The target was a single-stranded DNA-binding protein from Kocuria. The site on it combined a stretch of strand and loop, offering hydrophobic side chains and exposed backbone, with a neighbouring helix rich in glutamate. The binder was a 121-residue nanobody. All structures and outcomes described here were computed, and none was measured in an experiment.

Target sequence: MARNEVTLEGFVRKIDLRYTPSGTAVLNLKVPIDRRAKNKDTGEWETTNTTWWQLTTWQEDAEFQAEHLQEGSLIQFTGMPELEQQEGRDGKTYFNAVMKWPKIALVLRAPREKPQGGQRGQQSSQGGRSAWSQPAPQGGARGGYDWGADSEDEPPF

Starting nanobody: EVQLVESGGGLVQPGGSLRLSCAASGRTFSIYAMGWFRQAPGKGRELVASILRLNGRTYYPDSVEGRFTISRDNAKRMVYLQMNSLRAEDTAVYYCAAGRTGYGVDGWDYWGQGTQVTVSS

Modelled complex:
């Protein structure tokens, strides 16, 4: 039997650890994946679509991942994609990409302080940290990744 | 092996507060989660609070969120459950539990003996 898996890379936006009444851990991660394309009229790159991936893991892997991931972690996730329909607060129908029991790899990067631009109105100010100028190091630094790269970014030290 | 001993149960009126304590001893360095469960007469045991070892992330089911607070004191090897705004439906035996990564369906390997909490006028 053939198995169809995909591997994607993205920043964890939300971490939601819950438990069933019997104590089984359930972890839901939200990871937006942007499709970017060059606008033929302006020549500028823009986000044309965002797919919100919901990653669900159970039991000890859920607890372990919740311990070692934080919002802003860059991860690669591998598994079988599913599509689920969900109604949003505005009454509109949304289609979420779902992956159960993903294989998750944390992508370690040197801390970066530069925020990504605000193409989605989000505060990229939680970007990476400059480890050389900060005594409190953090893993999984943010600072915008090269997928929207600023050509002139430098650490502040 | 880990041993867990609860204390602090008792009788309290609706709207009152109670603080449960759980003392842990033994090889506690292998514990990745601490939790409080409760079991009312004739019902199954249910999780009411959990806390992760490293980053301290907590979880509460909707039935107690905003009223119950789990906390820990690693130096004293203590876990606490502060229960506020108690209601009759909170009446149960409360158990402290500890989980290790990779064990069982629910992942909770160690349990205390339980302490009775009764909420009645």
């Amino acid at each position: 039997m053939a198995r169809n898996e995909v591997t994607l890379e993205g920043f964890v936006r939300k971490i939601d650890l819950r438990y069933t009444p019997s104590g089984t851990a359930v972890l839901n991660l939200k990871v937006p994946i942007d499709r970017r394309a060059k606008n033929k009229d302006t020549g500028e790159w823009e986000t044309t679509n965002t797919t919100w991936w919901q990653l669900t893991t159970w039991q000890e892997d859920a607890e372990f991942q919740a311990e070692h991931l934080q919002e802003g972690s860059l991860i690669q996730f591998t598994g079988m994609p599913e599509l689920e329909q969900q109604e949003g607060r505005d009454g509109k129908t949304y289609f979420n990409a779902v992956m159960k029991w993903p294989k998750i790899a944390l992508v370690l990067r040197a801390p970066r302080e530069k925020p990504q631009g605000g193409q989605r109105g989000q505060q990229s100010s939680q970007g990476g940290r400059s480890a050389w100028s900060q005594p409190a190091p953090q893993g999984g630094a943010r600072g915008g990744y090269d997928w929207g790269a600023d050509s002139e970014d430098e650490p502040p030290f | 092996e880990v041993q867990l001993v609860e204390s602090g149960g008792g009788l309290v009126q609706p709207g009152g507060s109670l603080r449960l304590s759980c003392a842990a001893s033994g090889r506690t360095f292998s514990i990745y989660a601490m939790g409080w469960f409760r079991q009312a007469p004739g019902k199954g045991r249910e999780l009411v609070a959990s806390i992760l070892r490293l980053n301290g992330r907590t979880y509460y089911p909707d039935s107690v969120e905003g009223r119950f607070t789990i906390s820990r004191d690693n130096a004293k090897r203590m876990v606490y459950l502060q229960m506020n705004s108690l209601r009759a439906e909170d009446t149960a035996v409360y158990y402290c539990a500890a989980g290790r990564t990779g064990y069982g369906v629910d992942g909770w390997d160690y349990w205390g003996q339980g302490t009775q909490v009764t909420v009645s006028s």

Residues were numbered sequentially along each chain, not by an antibody scheme. At the start, the binder's CDR2 spanned both parts of the site: L52 through N55 gathered around the target's helix at E67, while S50, R57 and Y59 lay along the target's strand from I15 to Y19. The binder's framework residues F37 and L47, with W108 of CDR3, met the target at Y19, P21 and G23, and binder D62 formed a salt bridge with target R18.

## Trial 1: Y103S

Bearing the Y103S change in CDR3, the binder was predicted to bind the target more strongly than the starting design did. Neither the tyrosine nor the smaller serine made a lasting contact with the target, so the contacts did not explain the gain. Y103S was carried forward.

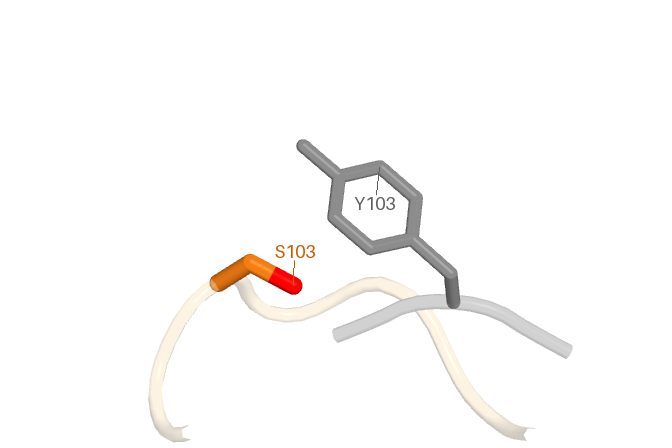
Y103S, with the old side chain in gray and the new in orange; target residues, blue in the close-ups, were too distant to be drawn here. Throughout, dashed lines are the polar contacts of just the one model drawn; a bond that most other predictions lack is treated as absent in the text.

## Trial 2: R57N/D106S

The R57N/D106S variant's affinity was estimated to be lower than that of the best design so far. In CDR2, R57 had rested against target I15 and L17, whereas the shorter asparagine only grazed L17. In CDR3, S106 lost the aspartate's faint contact with target Q59. The binder also shifted, and its N55 lost a hydrogen bond to the backbone of target E67. Uncovering the hydrophobic patch was a plausible cost, but the two changes could not be judged separately. Neither was kept.

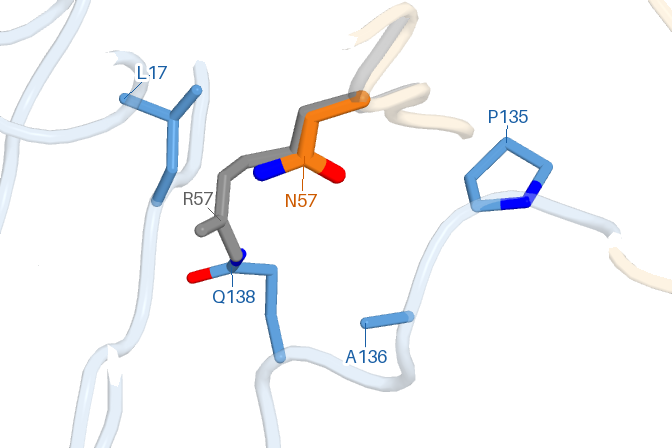
R57N with target L17, P135, A136 and Q138, the old binder overlaid on the new pose.

## Trial 3: Y59M

The modelled interaction between the target and the Y59M variant suffered badly. The CDR2 tyrosine had lain against target R18 and Y19 and hydrogen-bonded to the backbone of Y19. With methionine, the binder could not be placed reliably. Methionine has neither a flat ring nor a hydroxyl, which suggested that one or both mattered along this strand. The tyrosine stayed.

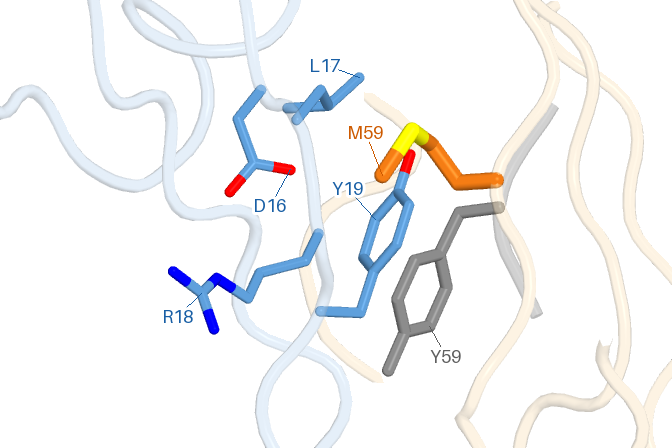
Y59M beside target D16, L17, R18 and Y19.

## Trial 4: A33K

With A33K in CDR1, the binder was predicted to bind more strongly. Alanine had scarcely reached target E63, but lysine lay against it and formed a salt bridge, with a shift in the binder's pose. A long, positively charged side chain appeared to suit this acidic face of the helix. A33K joined Y103S in the best design so far.

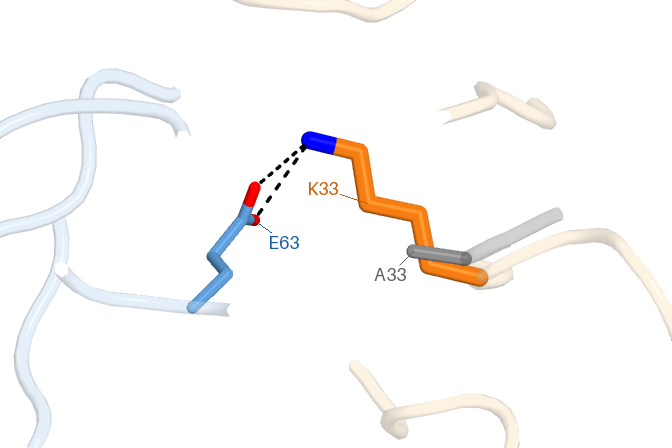
A33K beside target E63.

## Trial 5: L52H/R100L

The L52H/R100L variant's affinity was estimated to be far lower than that of the best design so far. In CDR2, L52 had bridged strand and helix, touching target L17, E63, A66 and E67, while R100 in CDR3 had no stable partner. The variant gave no trustworthy pose from which to read new contacts. A polar ring may have fitted poorly in the leucine's place, although R100L could also have contributed. Both were dropped.

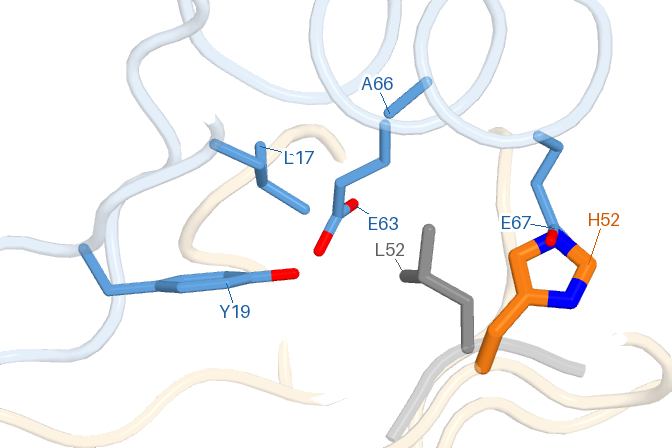
L52H overlaid on the earlier pose, with target L17, Y19, E63, A66 and E67.

## Trial 6: S50N

The predicted interaction between the target and the S50N variant weakened. Like serine, the asparagine at this CDR2 position sat against target Y19, and it added a hydrogen bond to that residue. A new hydrogen bond need not be a net gain: the larger amide may have been crowded, or may have given up better bonds to water. Serine was retained.

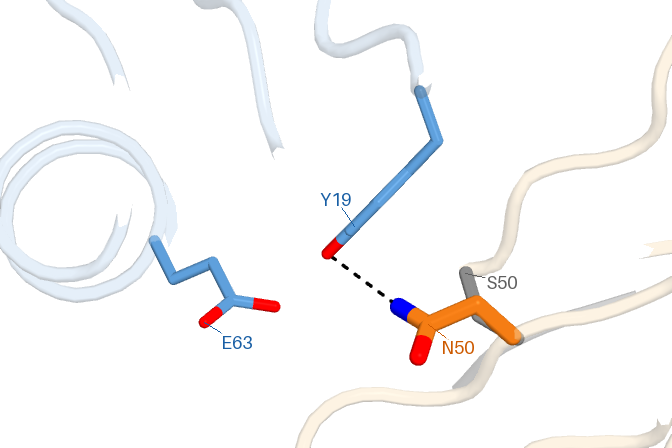
S50N with target Y19 and E63.

## Trial 7: L52A/G102L

Carrying L52A/G102L, the binder was expected to bind much less strongly. Alanine at 52 still touched target E67 but no longer reached L17, E63 or A66. In CDR3, the backbone of G102 had hydrogen-bonded to target E60, which the new leucine merely brushed. Each change removed something, nonpolar contact in one case and a backbone bond in the other, so either could have been costly. Neither was kept.

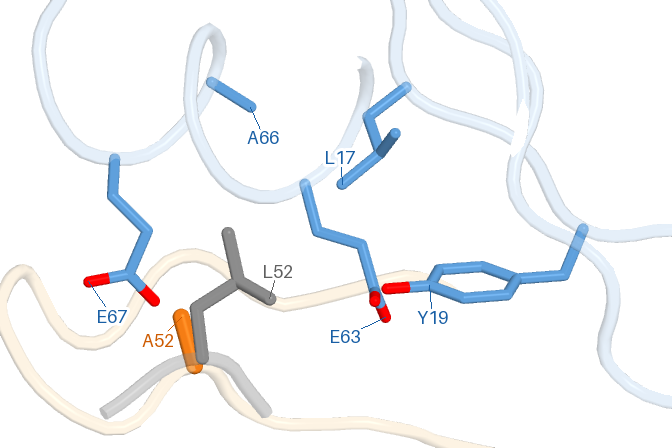
L52A among target L17, Y19, E63, A66 and E67.

## Trial 8: K33R/N55K

The computed affinity of the K33R/N55K variant fell below that of the best design so far. Arginine preserved the salt bridge to target E63. Binder N55, however, had hydrogen-bonded to the backbone of target A66 and E67, and through its own backbone to E67, whereas lysine made only a glancing contact there. Binder L52 also lost target A66, while binder D106 settled against target Q59. An extra positive charge near the acidic helix seemed a poor replacement for well-placed hydrogen bonds, though this pair did not isolate that effect. Both changes were discarded.

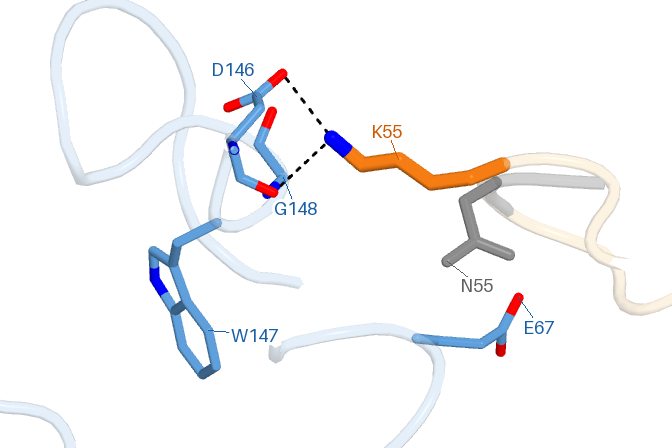
N55K with target E67, D146, W147 and G148, the old binder overlaid on the new pose.

## Trial 9: T101P

The modelled interaction between the target and the T101P variant was essentially unaffected. Threonine and proline at this CDR3 position both just skimmed target E60. The loop apparently tolerated proline's rigid ring without profiting from it, and the change was not adopted.

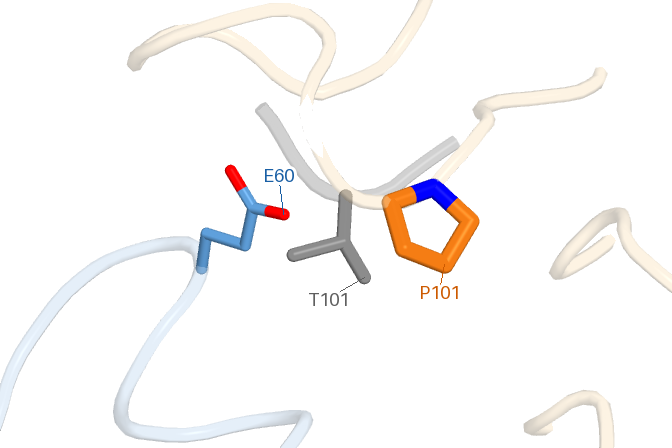
T101P near target E60, the old binder overlaid on the new pose.

## Trial 10: T101Q

Bearing T101Q, the binder was predicted to bind with about the same strength. Where threonine had lightly touched target E60, the longer glutamine reached target E67 and hydrogen-bonded to it. The cost of fixing a flexible side chain in place may have cancelled the benefit. The best design so far stayed as it was.

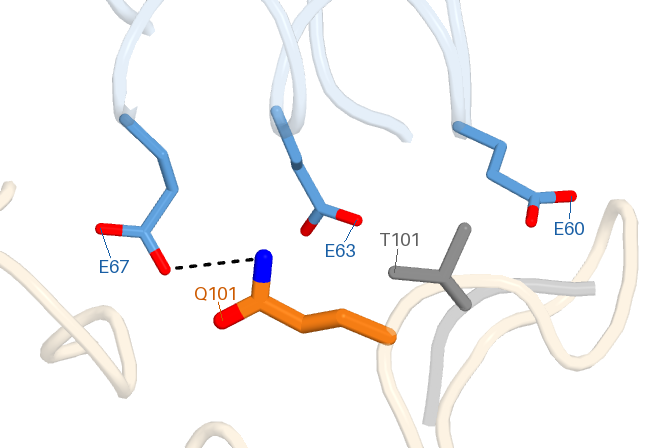
T101Q with target E60, E63 and E67.

## Trial 11: R53H/R57L

The R53H/R57L variant's affinity was estimated to be lower than that of the best design so far. Histidine at 53 kept the backbone hydrogen bond to target E67, and leucine at 57 kept contact with target L17 but lost I15. Binder T101 gained contact with target E63, while binder L52 parted from target A66 and binder N55 lost its bond to the backbone of target E67. Arginine's reach at 57 may have mattered more than hydrophobicity, but both changes also removed positive charge near an acidic helix. Neither was carried forward.

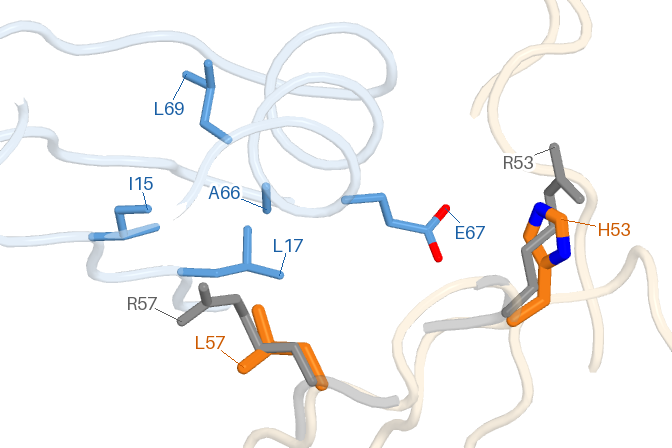
R53H/R57L with target I15, L17, A66, E67 and L69.

## Trial 12: S50L/L54A

The predicted interaction between the target and the S50L/L54A variant suffered greatly. Leucine at 50 still met target Y19. Alanine at 54 kept the backbone bond to target E67 but lost the leucine's close fit against it. The pose moved, and although binder T101 gained target E63, binder L52, G102 and W108 lost contacts with target E63, E60 and G23, respectively. Added bulk at 50 may have displaced the binder, with the trimming at 54 another possible cause. Both were dropped.

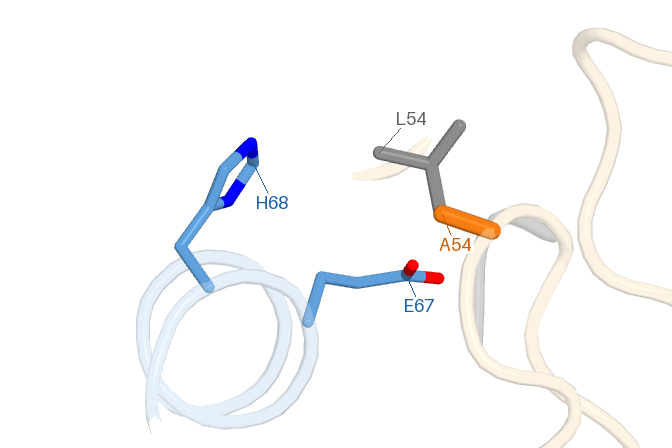
L54A beside target E67 and H68.

## Trial 13: S50F/Y59D

With S50F/Y59D, the binder was expected to bind far less strongly. Phenylalanine at 50 touched target L17 as well as Y19. Aspartate at 59 gave up the tyrosine's contacts with target R18 and Y19 and put a negative charge near target D16. As the pose shifted, binder L47 lost its backbone bond to target P21, and binder F37 and L52 lost target G23 and E63, respectively. Charge repulsion and crowding could both have contributed. The pair was discarded.

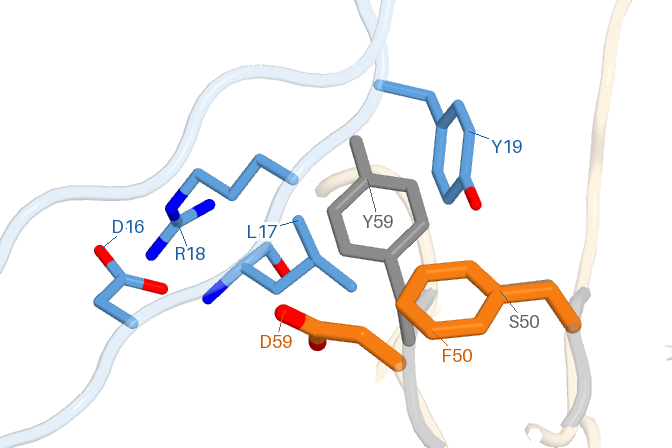
S50F/Y59D with target D16, L17, R18 and Y19, the old binder overlaid on the new pose.

## Trial 14: K33R

For K33R alone, the estimated affinity was lower than that of the best design so far. Arginine and lysine both lay against target E63 and formed a salt bridge, so the contacts did not account for the difference. The broader guanidinium group perhaps fitted less well. The result also meant that the loss in trial 8 could not be assigned to N55K alone. Lysine stayed.

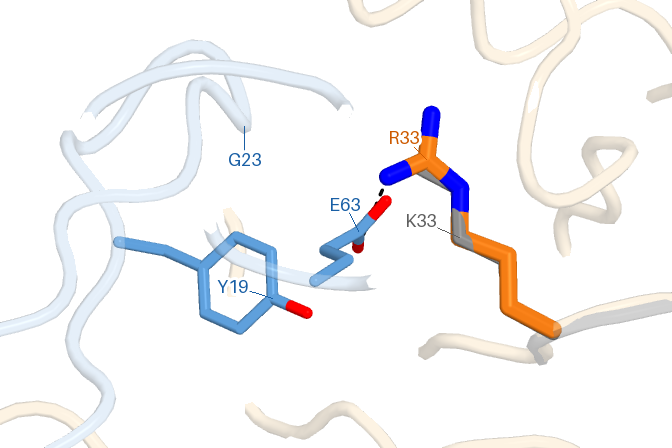
K33R with target Y19, G23 and E63, the old binder overlaid on the new pose.

## Trial 15: R57I/W108F

The modelled interaction between the target and the R57I/W108F variant weakened sharply. Isoleucine at 57 touched target A66 instead of I15 and L17. Binder W108 had rested on target G23 and hydrogen-bonded to its backbone; phenylalanine, smaller and lacking the indole NH, made no lasting contact. Binder F37 also lost target G23, and the backbones of binder N55 and G102 lost their bonds to target E67 and E60, though binder T101 gained target E63. Together the changes appeared to loosen both parts of the site, and neither was kept.

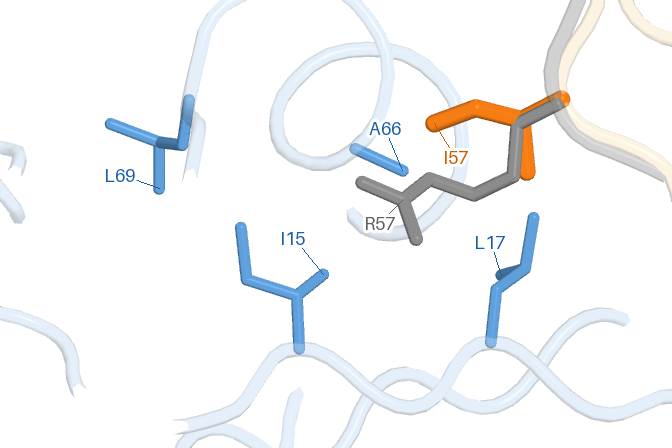
R57I with target I15, L17, A66 and L69.

## Trial 16: T101P/D106G

Bearing T101P/D106G, the binder was predicted to bind more strongly. Proline, like threonine, only grazed target E60. Glycine at 106 gave up the aspartate's hydrogen bond to target T24 and lightly touched G23, E60 and E63, while the backbone of binder G104 gained a bond to target E60.

Because T101P alone had made little difference, the gain pointed to D106G, either by itself or together with the proline. Glycine removed a negative charge near the glutamates and may have let CDR3 turn its backbone toward them. Both changes entered the best design so far.

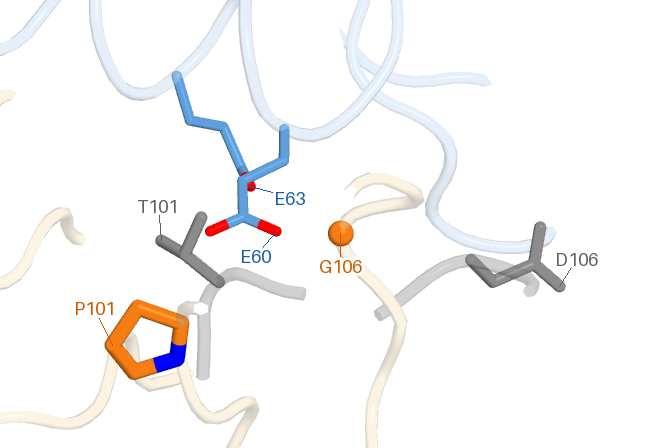
T101P/D106G with target E60 and E63, the old binder overlaid on the new pose.

## Trial 17: N55S/S103G

The N55S/S103G variant's computed affinity was below that of the best design so far. Serine at 55 hydrogen-bonded to target E67 but lacked the asparagine's bonds to the backbone of target A66 and E67. Binder S103 by now made a backbone bond to target E60, which disappeared with glycine. Binder G102 lost its own bond to that glutamate, and binder V105 left target Q59. A shorter reach in CDR2 and a floppier CDR3 were both plausible causes. Neither change was kept.

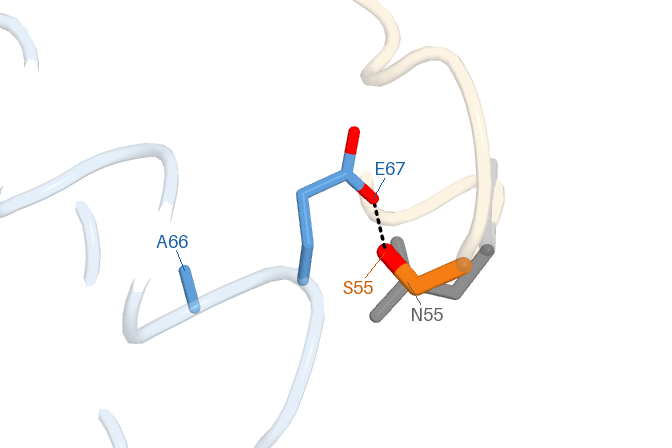
N55S beside target A66 and E67.

## Trial 18: L52V

The predicted interaction between the target and the L52V variant suffered. Valine retained contact with target E67 but lost L17, E63 and A66, and the backbone of binder N55 lost its bond to target E67. Valine is hydrophobic but shorter than leucine, so this single change suggested that spanning strand and helix took length as well as nonpolar character. Leucine stayed.

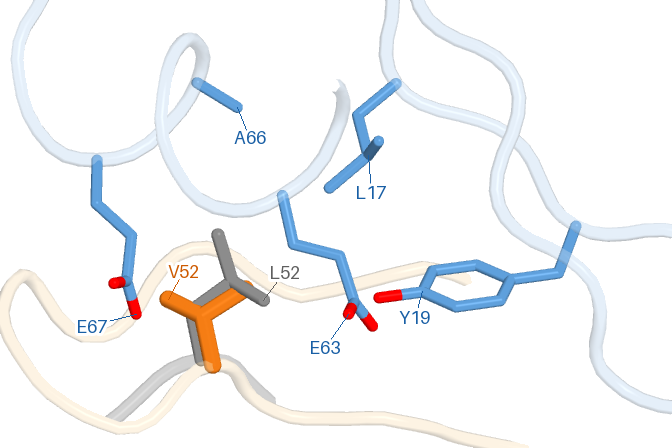
L52V among target L17, Y19, E63, A66 and E67.

## The final design and what the predictions favored

The best design overall carried A33K/T101P/Y103S/D106G. It was predicted to bind far more strongly than the starting nanobody, and its interface was modelled with confidence.

Final sequence: EVQLVESGGGLVQPGGSLRLSCAASGRTFSIYKMGWFRQAPGKGRELVASILRLNGRTYYPDSVEGRFTISRDNAKRMVYLQMNSLRAEDTAVYYCAAGRPGSGVGGWDYWGQGTQVTVSS

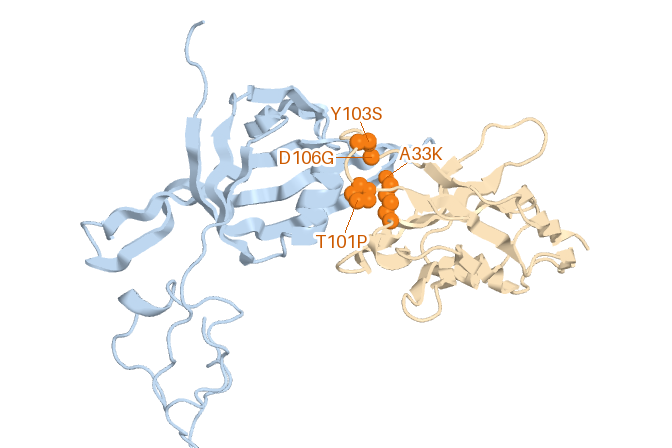
The whole final complex, with the target in pale blue, the binder in pale orange and the side chains that differ from the start as orange spheres.

Against the target's acidic helix, the predictions favored a well-placed positive charge and hydrogen bonds from the binder's backbone. Lysine at binder position 33 paired with target E63 and did better than alanine or arginine. The binder's backbone from 53 to 55 held target E67, with asparagine at 55 also bonding to the helix backbone. In CDR3, the backbone from 102 to 104 held target E60 and V105 met target Q59, in a loop with proline at 101, serine at 103 and glycine at 106. Position 101 was tolerant, accepting threonine, proline or glutamine.

Toward the strand, the predictions favored the binder's original residues: a small serine at 50 against target Y19, leucine at 52 between strand and helix, and tyrosine at 59 along target R18 and Y19. A long arginine at 57 over target I15 and L17 and a tryptophan at 108 on target G23 also appeared preferable, though that evidence came only from paired changes. Binder F37 and L47 supported this side and were never varied.

The predictions argued against enlarging binder position 50, shortening 52, replacing the tyrosine at 59, or placing acidic side chains near the target's own. An extra side-chain hydrogen bond was not enough by itself, and the favored designs added contacts to the helix while preserving the fit of CDR2.